# Refining an Antibody Interface on a *Nocardioides* Protein

The target was an unannotated protein from *Nocardioides* sp., possibly shown here as a single domain. The binder was an antibody Fv, made of a heavy-chain variable domain (HC) and a light-chain variable domain (LC).

Target sequence: MNQDGAPILLVAEDDPDLLELLVAALRMTGHEVLAARDGMQALALLRSRPIDLAVLDVLMPRMTGLEVVREVRSDRSIDQPVLLMLSALCSRSDVRAGLIAGADDYLAKPFDLGELIDRVDVLLTERAVSVPSI

Starting binder sequence: VH: EVQLVESGGGLVRPGRSLRLSCTVSGFSLSKVIISWVRQAPGKGLEWISFISPEAHGGTKEYAASVKGRFTISRDDSKNIAYLQMNSLKTEDTAVYYCTRTVVFMSNKKWQYITAVWGQGTTVTVSS VL: DIQMTQSPSSLSASVGDRVTITCRTSQDIYNSLAWYQQKPGKAPKLLIFDARLLLTGVPSRFSGSGSGTVFTLTISSLQPEDFAAYYCQQSGTAPHTFGQGTRLEIK

Structure prediction before any mutation:
Amino acid sequence: MNQDGAPILLVAEDDPDLLELLVAALRMTGHEVLAARDGMQALALLRSRPIDLAVLDVLMPRMTGLEVVREVRSDRSIDQPVLLMLSALCSRSDVRAGLIAGADDYLAKPFDLGELIDRVDVLLTERAVSVPSI
Amino acid sequence: EVQLVESGGGLVRPGRSLRLSCTVSGFSLSKVIISWVRQAPGKGLEWISFISPEAHGGTKEYAASVKGRFTISRDDSKNIAYLQMNSLKTEDTAVYYCTRTVVFMSNKKWQYITAVWGQGTTVTVSS
Amino acid sequence: DIQMTQSPSSLSASVGDRVTITCRTSQDIYNSLAWYQQKPGKAPKLLIFDARLLLTGVPSRFSGSGSGTVFTLTISSLQPEDFAAYYCQQSGTAPHTFGQGTRLEIK
């Protein structure tokens, strides 16, 4: 969360045009949105920023989305974010691999921008219920 | 850096042919839709054609104003797209832009937007 | 083909003014509309897509609204760099037609 207690989102996507679409769509929710062009950038941001939810493409250069999930889930220094995967192929094996690696949900490509926003809103609501208020 | 650079414009007489090239860099042509948009002097933008990736069927679409005279194509191994313009008319005089078109779904509808534009190449058709 | 009609065709305005440009379509295109800005001698630049989503880097004074057959582009407080031509484009059906354009000029 940022200083105002609002969620901070990350989007990781190597296609620059799809990244721009995802960022624009998620900013309509009123949240701060950070962008990464590959898995290495995504992981660096996940380690250095208080990210509440990350949208990760499965296939990225330098480090895949699945590798990012594994690294985040094994890093005890990070407040664990919600991890939503984007999959170019809707195979059951891709979904299963993401869930085994520790992802919270997936969305198949091609996806509807409205569906993405709705899924993110649901996941953030579930996170807020799971985190004790102080 | 993502770039599209058009080339092959020039002065031609009516009835002749010209081929425009669009050289892309900073991304693989094989994964993207390429569109051509033109603008006649002092006029608005006119969409003329697109070609989809081979993985999406290599679909080609044309505006009525150029259909049957213009042919869009791509050579993914060279990262070059082409617009072959035959039977040129004076009304084909324009700046021709090569563009990278992004496709996405929203509200259960497919949409196509032109996120990246080349600098344009000028074609003048004059007797 | 879907006809796209922009109004006004040209407009004179002062810095600080609120400006609205309308795009009307001959058929329902749902939200499949984009807005472009073009300055003289330059390639067009995408501003808004999906009728209302701002591309990253586009100033928040730009907004889009509408659905179906009537759409608007609004500039809430005009700046000197906003004097340009503006085009709407539909992509619900090929050919992906543009509006005829609106030329926004300094008064």

Everything reported below, structures and binding effects alike, was computed; nothing was measured. Binder residues carry the label HC or LC and are numbered sequentially along each chain, not by an antibody scheme.

## The site

The starting binder was modelled against two neighbouring parts of the target. One was a helix offering acidic D17 and E20 alongside greasy L21, A24, A25 and M28, with acidic D15 just before it. The other was a stretch around P110, D112 and L113.

Most of the contacts came from the third heavy-chain loop, CDR-H3. There, HC R100 formed salt bridges with the target's D15 and D17, HC V102 packed against D17 and L21, and HC F104 lay against L21 and L113. HC M105 packed on D112 and paired backbone to backbone with L113. The backbones of HC N107 and HC K108 hydrogen-bonded to D112, and HC W110 covered P110. The light chain attended to the helix: LC F49 met L21 and A24, LC L53 met A25 and M28, and LC L55 met E20.

This starting design was the first baseline. Each mutant was built on the baseline of its moment and compared with it.

## HC M105T

This replacement put a short, branched, polar threonine where a long methionine had been. In the baseline, HC M105 packed on the target's D112, and its backbone hydrogen-bonded to the backbone of L113.

For M105T, the model expected binding to fall, and by a large margin. The baseline stayed as it was. No reliable placement of HC T105 against the target emerged, so its contacts could not be read. A likely reason is that threonine was too short to replace methionine's packing.

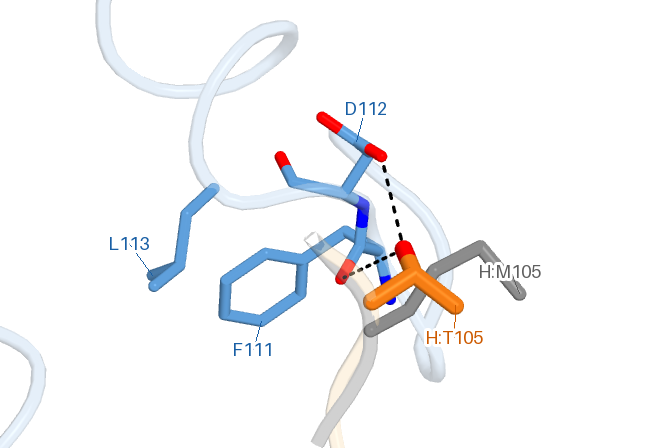
HC M105T, with the old side chain in gray, the new one in orange, and the target's F111, D112 and L113 in blue. Only one of the repeated predictions is pictured each time, with dashes for its possible hydrogen bonds; the description keeps to bonds found in a majority of the models.

## HC V102I and HC N107G

Two CDR-H3 replacements were made together. HC V102 packed on the target's D17 and L21; isoleucine is one carbon larger. HC N107 used its backbone to hydrogen-bond to D112; glycine removes the side chain altogether.

Our model estimated that the pair, V102I with N107G, did not appreciably change binding, and the baseline was kept. HC I102 touched the same two target residues, and HC G107 kept the bond to D112. That bond probably survived because it never depended on the asparagine side chain.

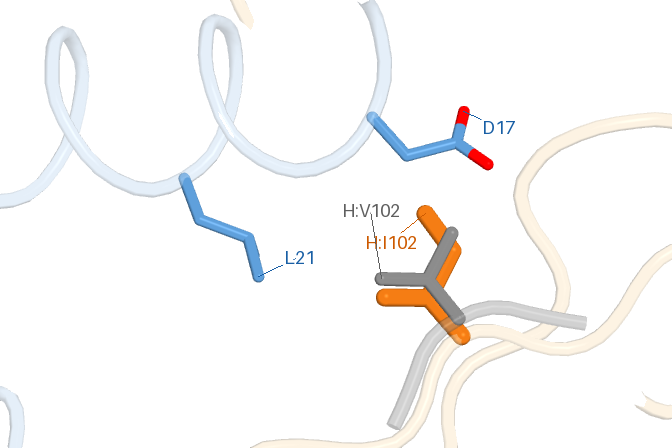
HC V102I beside the target's D17 and L21.

## HC A115V

HC A115 sits late in CDR-H3, where its small side chain only grazed the target's D17. The replacement, valine, is larger and still nonpolar.

Predicted effect: A115V in the binder strengthened binding to the target, by a large margin. This mutant became the new baseline. HC V115 packed on both D17 and L21, and HC F27 now reached D15. In exchange, HC V102 lost its contact with D17, and HC F104 lost its contact with L21. The gain probably reflected the extra nonpolar surface set against L21.

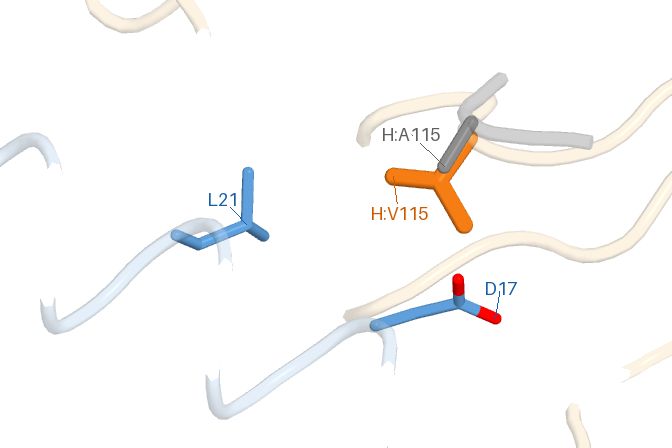
HC A115V beside the target's D17 and L21.

## LC G92F

This replacement turned to the third light-chain loop, CDR-L3. LC G92 had no lasting contact with the target, and phenylalanine introduced a large aromatic side chain there.

With G92F engineered into the binder, the target was predicted to find it an unchanged partner, so the baseline stood. LC F92 made no lasting contact either. Size and aromaticity probably counted for little at a position that did not engage the target.

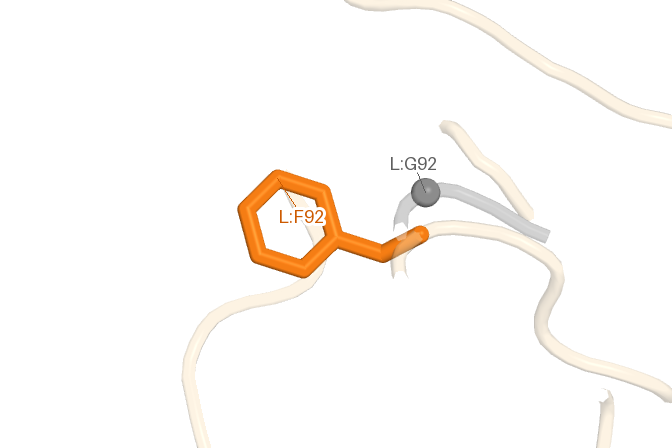
LC G92F, with no target residue close enough to be drawn.

## HC V102I

Here V102I was made alone, on the baseline carrying HC V115. In that setting, HC V102 packed only on the target's L21.

For V102I, the model expected binding to hold, and the baseline did not change. HC I102 spread over D17, L18 and L21, while HC I113 also came to rest on L21. Extra contacts therefore brought no predicted gain. Valine and isoleucine are so alike in character that either probably satisfied this patch.

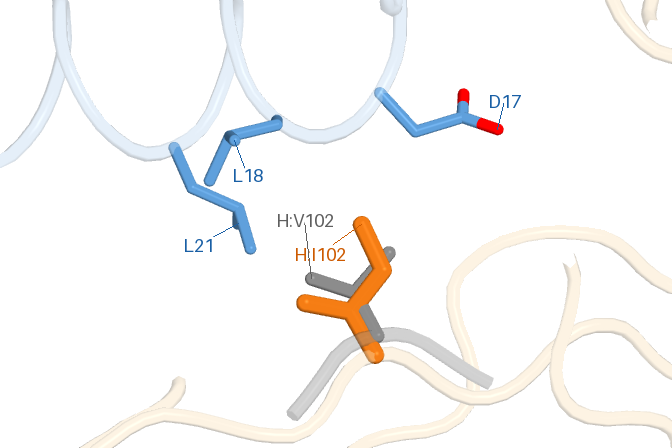
HC V102I beside the target's D17, L18 and L21.

## HC M105Y and LC T56Q

HC M105 still packed on the target's D112 and shared a backbone-to-backbone hydrogen bond with L113; tyrosine made the side chain bulky and aromatic. In the second light-chain loop, CDR-L2, LC T56 hydrogen-bonded to the target's R27; glutamine is longer but also polar.

Our model estimated that M105Y and T56Q together diminished binding, and the baseline was retained. Yet HC Y105 preserved both of the methionine's contacts, and LC Q56 kept its bond to R27 while adding packing. The contacts do not explain the loss, nor can it be assigned to one replacement. Tyrosine's rigid bulk may have suited the site less well than flexible methionine.

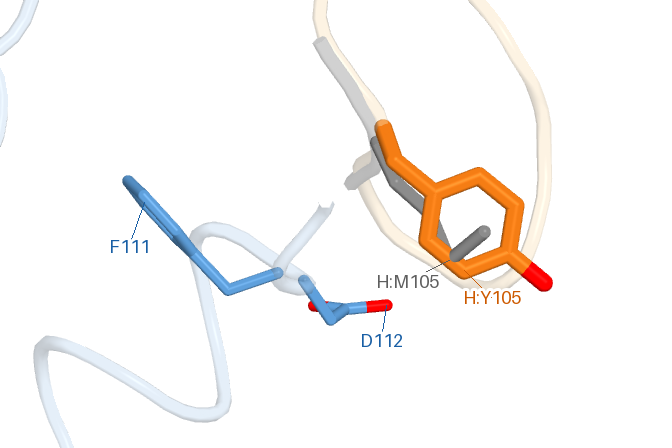
HC M105Y beside the target's F111 and D112.

## HC K108G

HC K108 hydrogen-bonded to the target's D112 through its backbone. Glycine stripped away the long, positively charged side chain.

Predicted effect: K108G in the binder left binding to the target as it was. The baseline remained in place. HC G108 made the same backbone bond to D112, and HC F104 regained contact with L21. The lysine side chain probably contributed little, even though its charge was opposite to that of nearby D112.

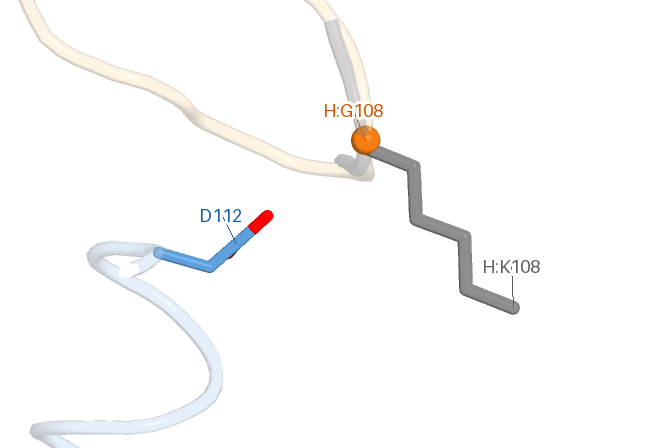
HC K108G beside the target's D112.

## HC V116H

Next to HC V115, HC V116 made only marginal contact with the target's D17. Histidine replaced its nonpolar side chain with a polar aromatic one.

With V116H engineered into the binder, the target was predicted to find it a looser partner, and the baseline was left alone. This came despite a new hydrogen bond from HC H116 to D17 and renewed packing of HC F104 on L21. The listed contacts do not account for the decline. One possibility is that a polar side chain was less at home here than valine.

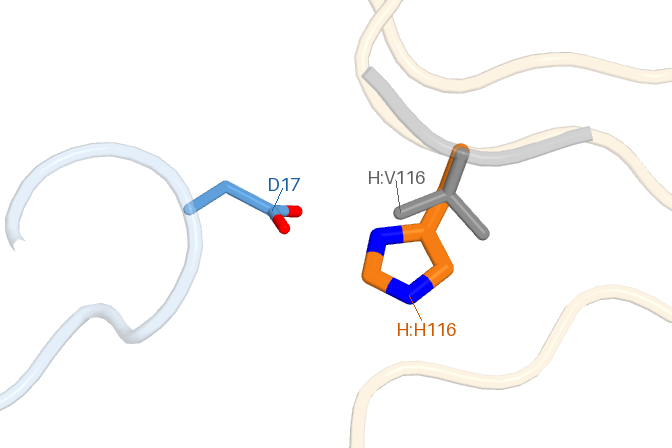
HC V116H beside the target's D17.

## HC K108G and LC G92F

This mutant combined two replacements already seen singly. HC K108 gave a backbone hydrogen bond to the target's D112, whereas LC G92 had no lasting target contact.

For K108G with G92F, the model expected binding to hold, and the baseline was not replaced. HC G108 kept its bond to D112, and LC F92 again found no stable partner. The result matched the two single mutants: neither side chain appeared to matter much to the interface.

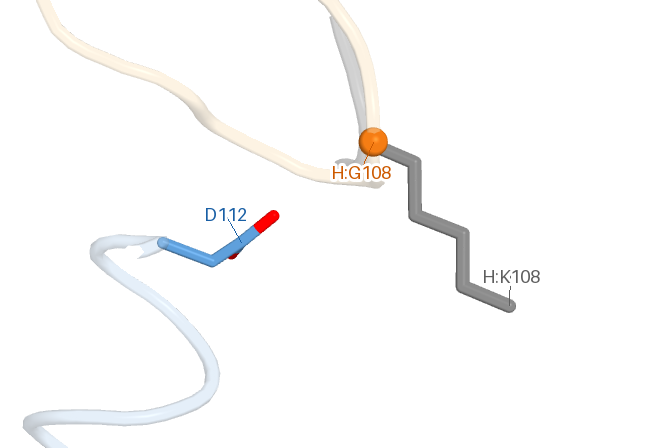
HC K108G beside the target's D112.

## HC V115R and LC L55F

HC V115 packed on the target's D17 and L21; arginine is long and positively charged. LC L55 packed on E20; phenylalanine kept that position nonpolar but made it aromatic.

Our model estimated that V115R and L55F together sharply diminished binding. The baseline was unchanged. HC R115 formed salt bridges with D17 and E20 but gave up L21, while LC F55 stayed on E20. Elsewhere, HC V102 regained D17 and HC F104 regained L21, but HC F27 lost D15 and HC R100 lost its packing on D17. The pair cannot be separated, though losing valine's nonpolar contact with L21 may have cost more than the new charge pairs returned.

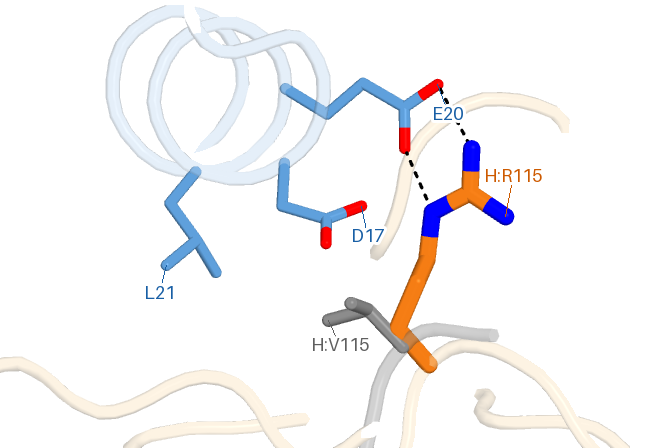
HC V115R beside the target's D17, E20 and L21.

## HC K108G and LC L53I

K108G appeared once more, again at a residue bonded to the target's D112 through its backbone. With it came a replacement in CDR-L2, where LC L53 packed on A25 and M28. Isoleucine has the same size as leucine but branches closer to the backbone.

Predicted effect: K108G with L53I in the binder strengthened binding to the target. Both replacements were carried into the new baseline. HC G108 kept its bond, LC I53 added A24 to its contacts, and HC F104 packed on L21. Because K108G alone had been neutral on the same baseline, L53I was the likelier source of the gain, perhaps through closer nonpolar packing on the helix.

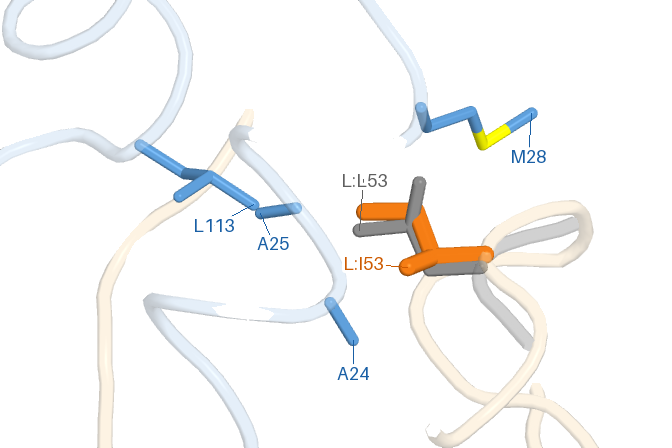
LC L53I beside the target's A24, A25, M28 and L113.

## HC V102I and HC S106D

V102I returned, now alongside S106D. HC V102 packed on the target's D17 and L21, and HC S106 made only slight contact with D112 and L113. Aspartate brought a negative charge close to the target's own acidic D112.

With V102I and S106D engineered into the binder, the target was predicted to find it a tighter partner. This double mutant became the baseline. HC I102 added L18 to its contacts. HC D106 packed on L113, and its side chain hydrogen-bonded to the backbone of G114, though its charge lay near the like charge of D112. HC F104 lost L21, and HC W110 lost P110. V102I had been neutral alone on an earlier baseline, so S106D probably supplied much of the gain, with its new hydrogen bond outweighing the repulsion.

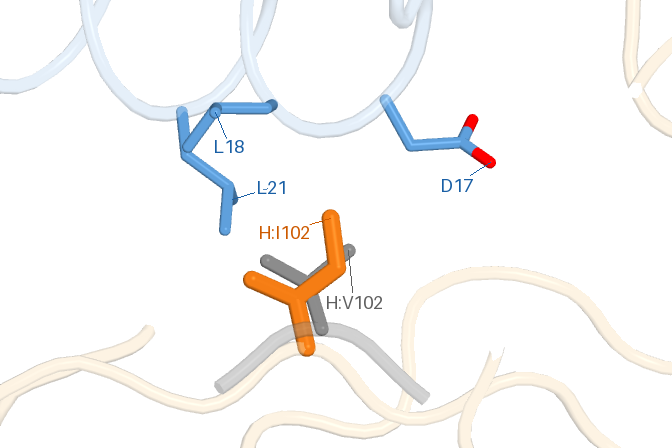
HC V102I beside the target's D17, L18 and L21.

## HC F104P

HC F104 packed on the target's L113. Proline is nonpolar too, but smaller, rigid and not aromatic.

For F104P, the model expected binding to fall a long way, and the baseline was kept. HC P104 still touched L113, and HC W110 regained P110, but HC V2 lost its packing on P16. These contacts alone do not explain so large a drop. Proline's rigidity may have disturbed the loop.

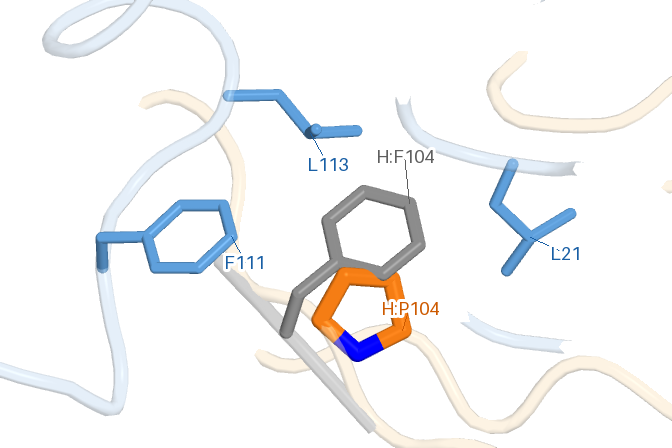
HC F104P beside the target's L21, F111 and L113.

## HC F104L and LC H96W

HC F104, packed on the target's L113, was this time replaced by leucine, which is flexible and nonpolar. In CDR-L3, LC H96 had no lasting target contact; tryptophan gave it a larger aromatic side chain.

Our model estimated that F104L with H96W did not materially change binding, so the baseline stood. HC L104 packed on both F111 and L113, HC V2 met D17, and HC F27 met D14. LC W96 found no lasting contact. Leucine probably served because it kept a sizeable nonpolar surface without proline's rigidity.

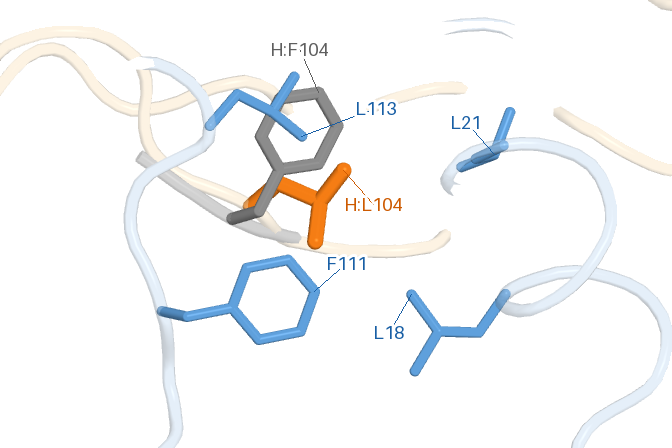
HC F104L beside the target's L18, L21, F111 and L113.

## LC L54W

In CDR-L2, LC L54 only brushed the target's A24. Tryptophan offered a much larger aromatic surface.

Predicted effect: L54W in the binder left binding to the target as it was. The baseline was not altered. LC W54 packed on M28, and HC W110 returned to P110, yet neither contact brought a predicted benefit. The added surface may simply have been redundant, as LC I53 already covered M28.

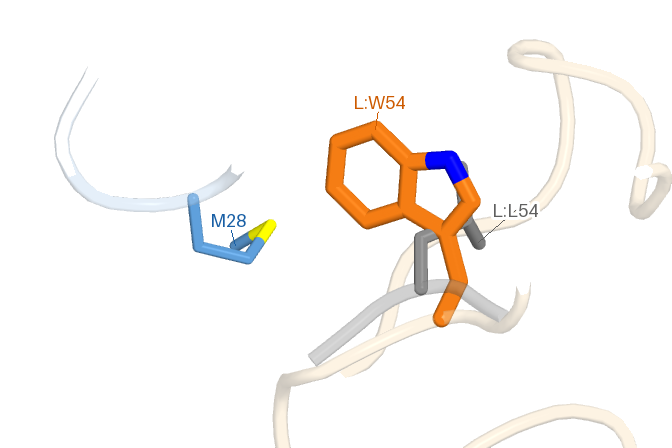
LC L54W beside the target's M28.

## HC M105Q and HC N107E

HC M105 packed on the target's D112 and made backbone-to-backbone hydrogen bonds with F111 and L113. Glutamine is similarly long and flexible, but polar. HC N107 bonded to D112 through its backbone; glutamate added a negative charge.

With M105Q and N107E engineered into the binder, the target was predicted to find it an essentially unchanged partner. The baseline remained. HC Q105 kept all of the methionine's contacts, and HC E107 kept its backbone bond, although its charge sat near that of the target's D118. HC F27 gained D14, and HC W110 gained P110. Glutamine's similar length and flexibility probably helped it stand in for methionine.

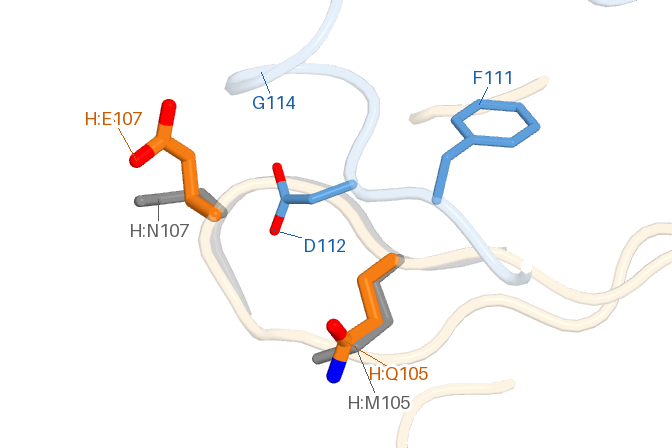
HC M105Q and N107E beside the target's F111, D112 and G114.

## HC G108W

The baseline already carried glycine at HC 108, bonded through its backbone to the target's D112. Tryptophan placed the bulkiest natural side chain there.

For G108W, the model expected binding to fall, and the baseline was kept. HC W108 retained the bond to D112, and HC W110 gained P110, so lost contacts do not explain the result. The large side chain may have been hard to accommodate.

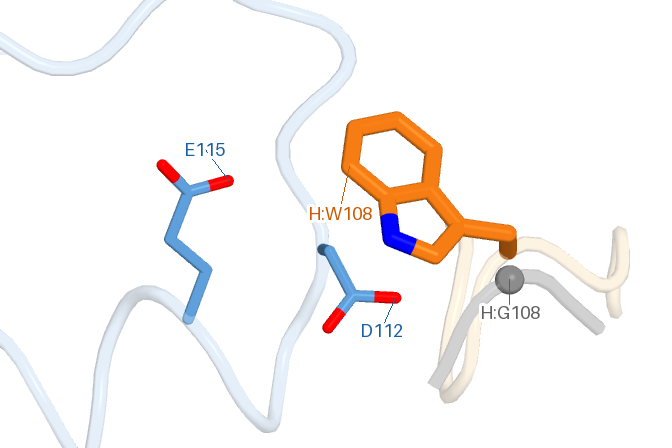
HC G108W beside the target's D112 and E115.

## The final design

The best design carried HC V102I, S106D, K108G and A115V together with LC L53I. It was predicted to bind far better than the starting design, through an interface modelled with confidence.

Final binder sequence: VH: EVQLVESGGGLVRPGRSLRLSCTVSGFSLSKVIISWVRQAPGKGLEWISFISPEAHGGTKEYAASVKGRFTISRDDSKNIAYLQMNSLKTEDTAVYYCTRTIVFMDNGKWQYITVVWGQGTTVTVSS VL: DIQMTQSPSSLSASVGDRVTITCRTSQDIYNSLAWYQQKPGKAPKLLIFDARILLTGVPSRFSGSGSGTVFTLTISSLQPEDFAAYYCQQSGTAPHTFGQGTRLEIK

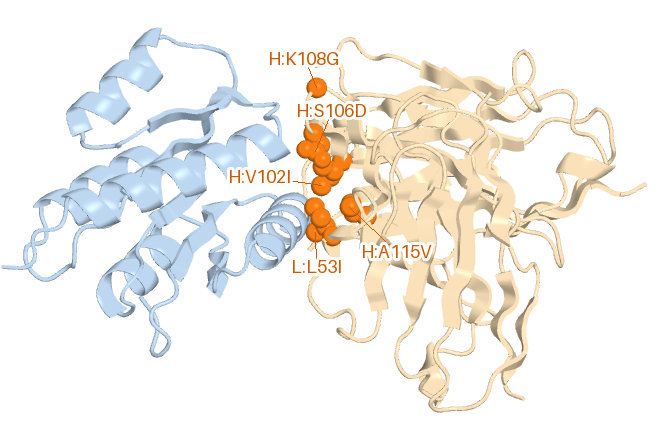
The whole final complex, with the target in pale blue, the binder in pale orange, and the side chains that differ from the start as orange spheres.

## What this target wants from a binder

The predictions favor a nonpolar CDR-H3 surface against the target's D17 and L21. At HC 115, valine was far better than alanine, while arginine appeared only in a pair that fared far worse. At HC 102, valine and isoleucine looked interchangeable. Histidine at HC 116 was unfavorable despite its bond to D17, a reminder that a new polar contact need not pay.

Near L113, HC 104 seems to need a sizeable, flexible nonpolar side chain: leucine held up in a double mutant, but proline did not. HC 105 appears to suit a long, unbranched one. Methionine and glutamine served, threonine failed badly, and tyrosine was doubtful because it was tested only with another replacement. Aspartate at HC 106 is promising for its bond to the backbone of G114, though it was never tested alone.

At HC 107 and 108, the backbone bonds to D112 mattered more than the side chains. Small residues were tolerated at both, but tryptophan at 108 is best avoided. HC R100, paired with D15 and D17, was never varied, so its importance is only inferred from its contacts.

On the light chain, LC 53 favors a branched nonpolar residue against A24, A25 and M28, with isoleucine the likely improvement over leucine. Larger aromatic groups at LC 54, 92 and 96 brought no predicted benefit.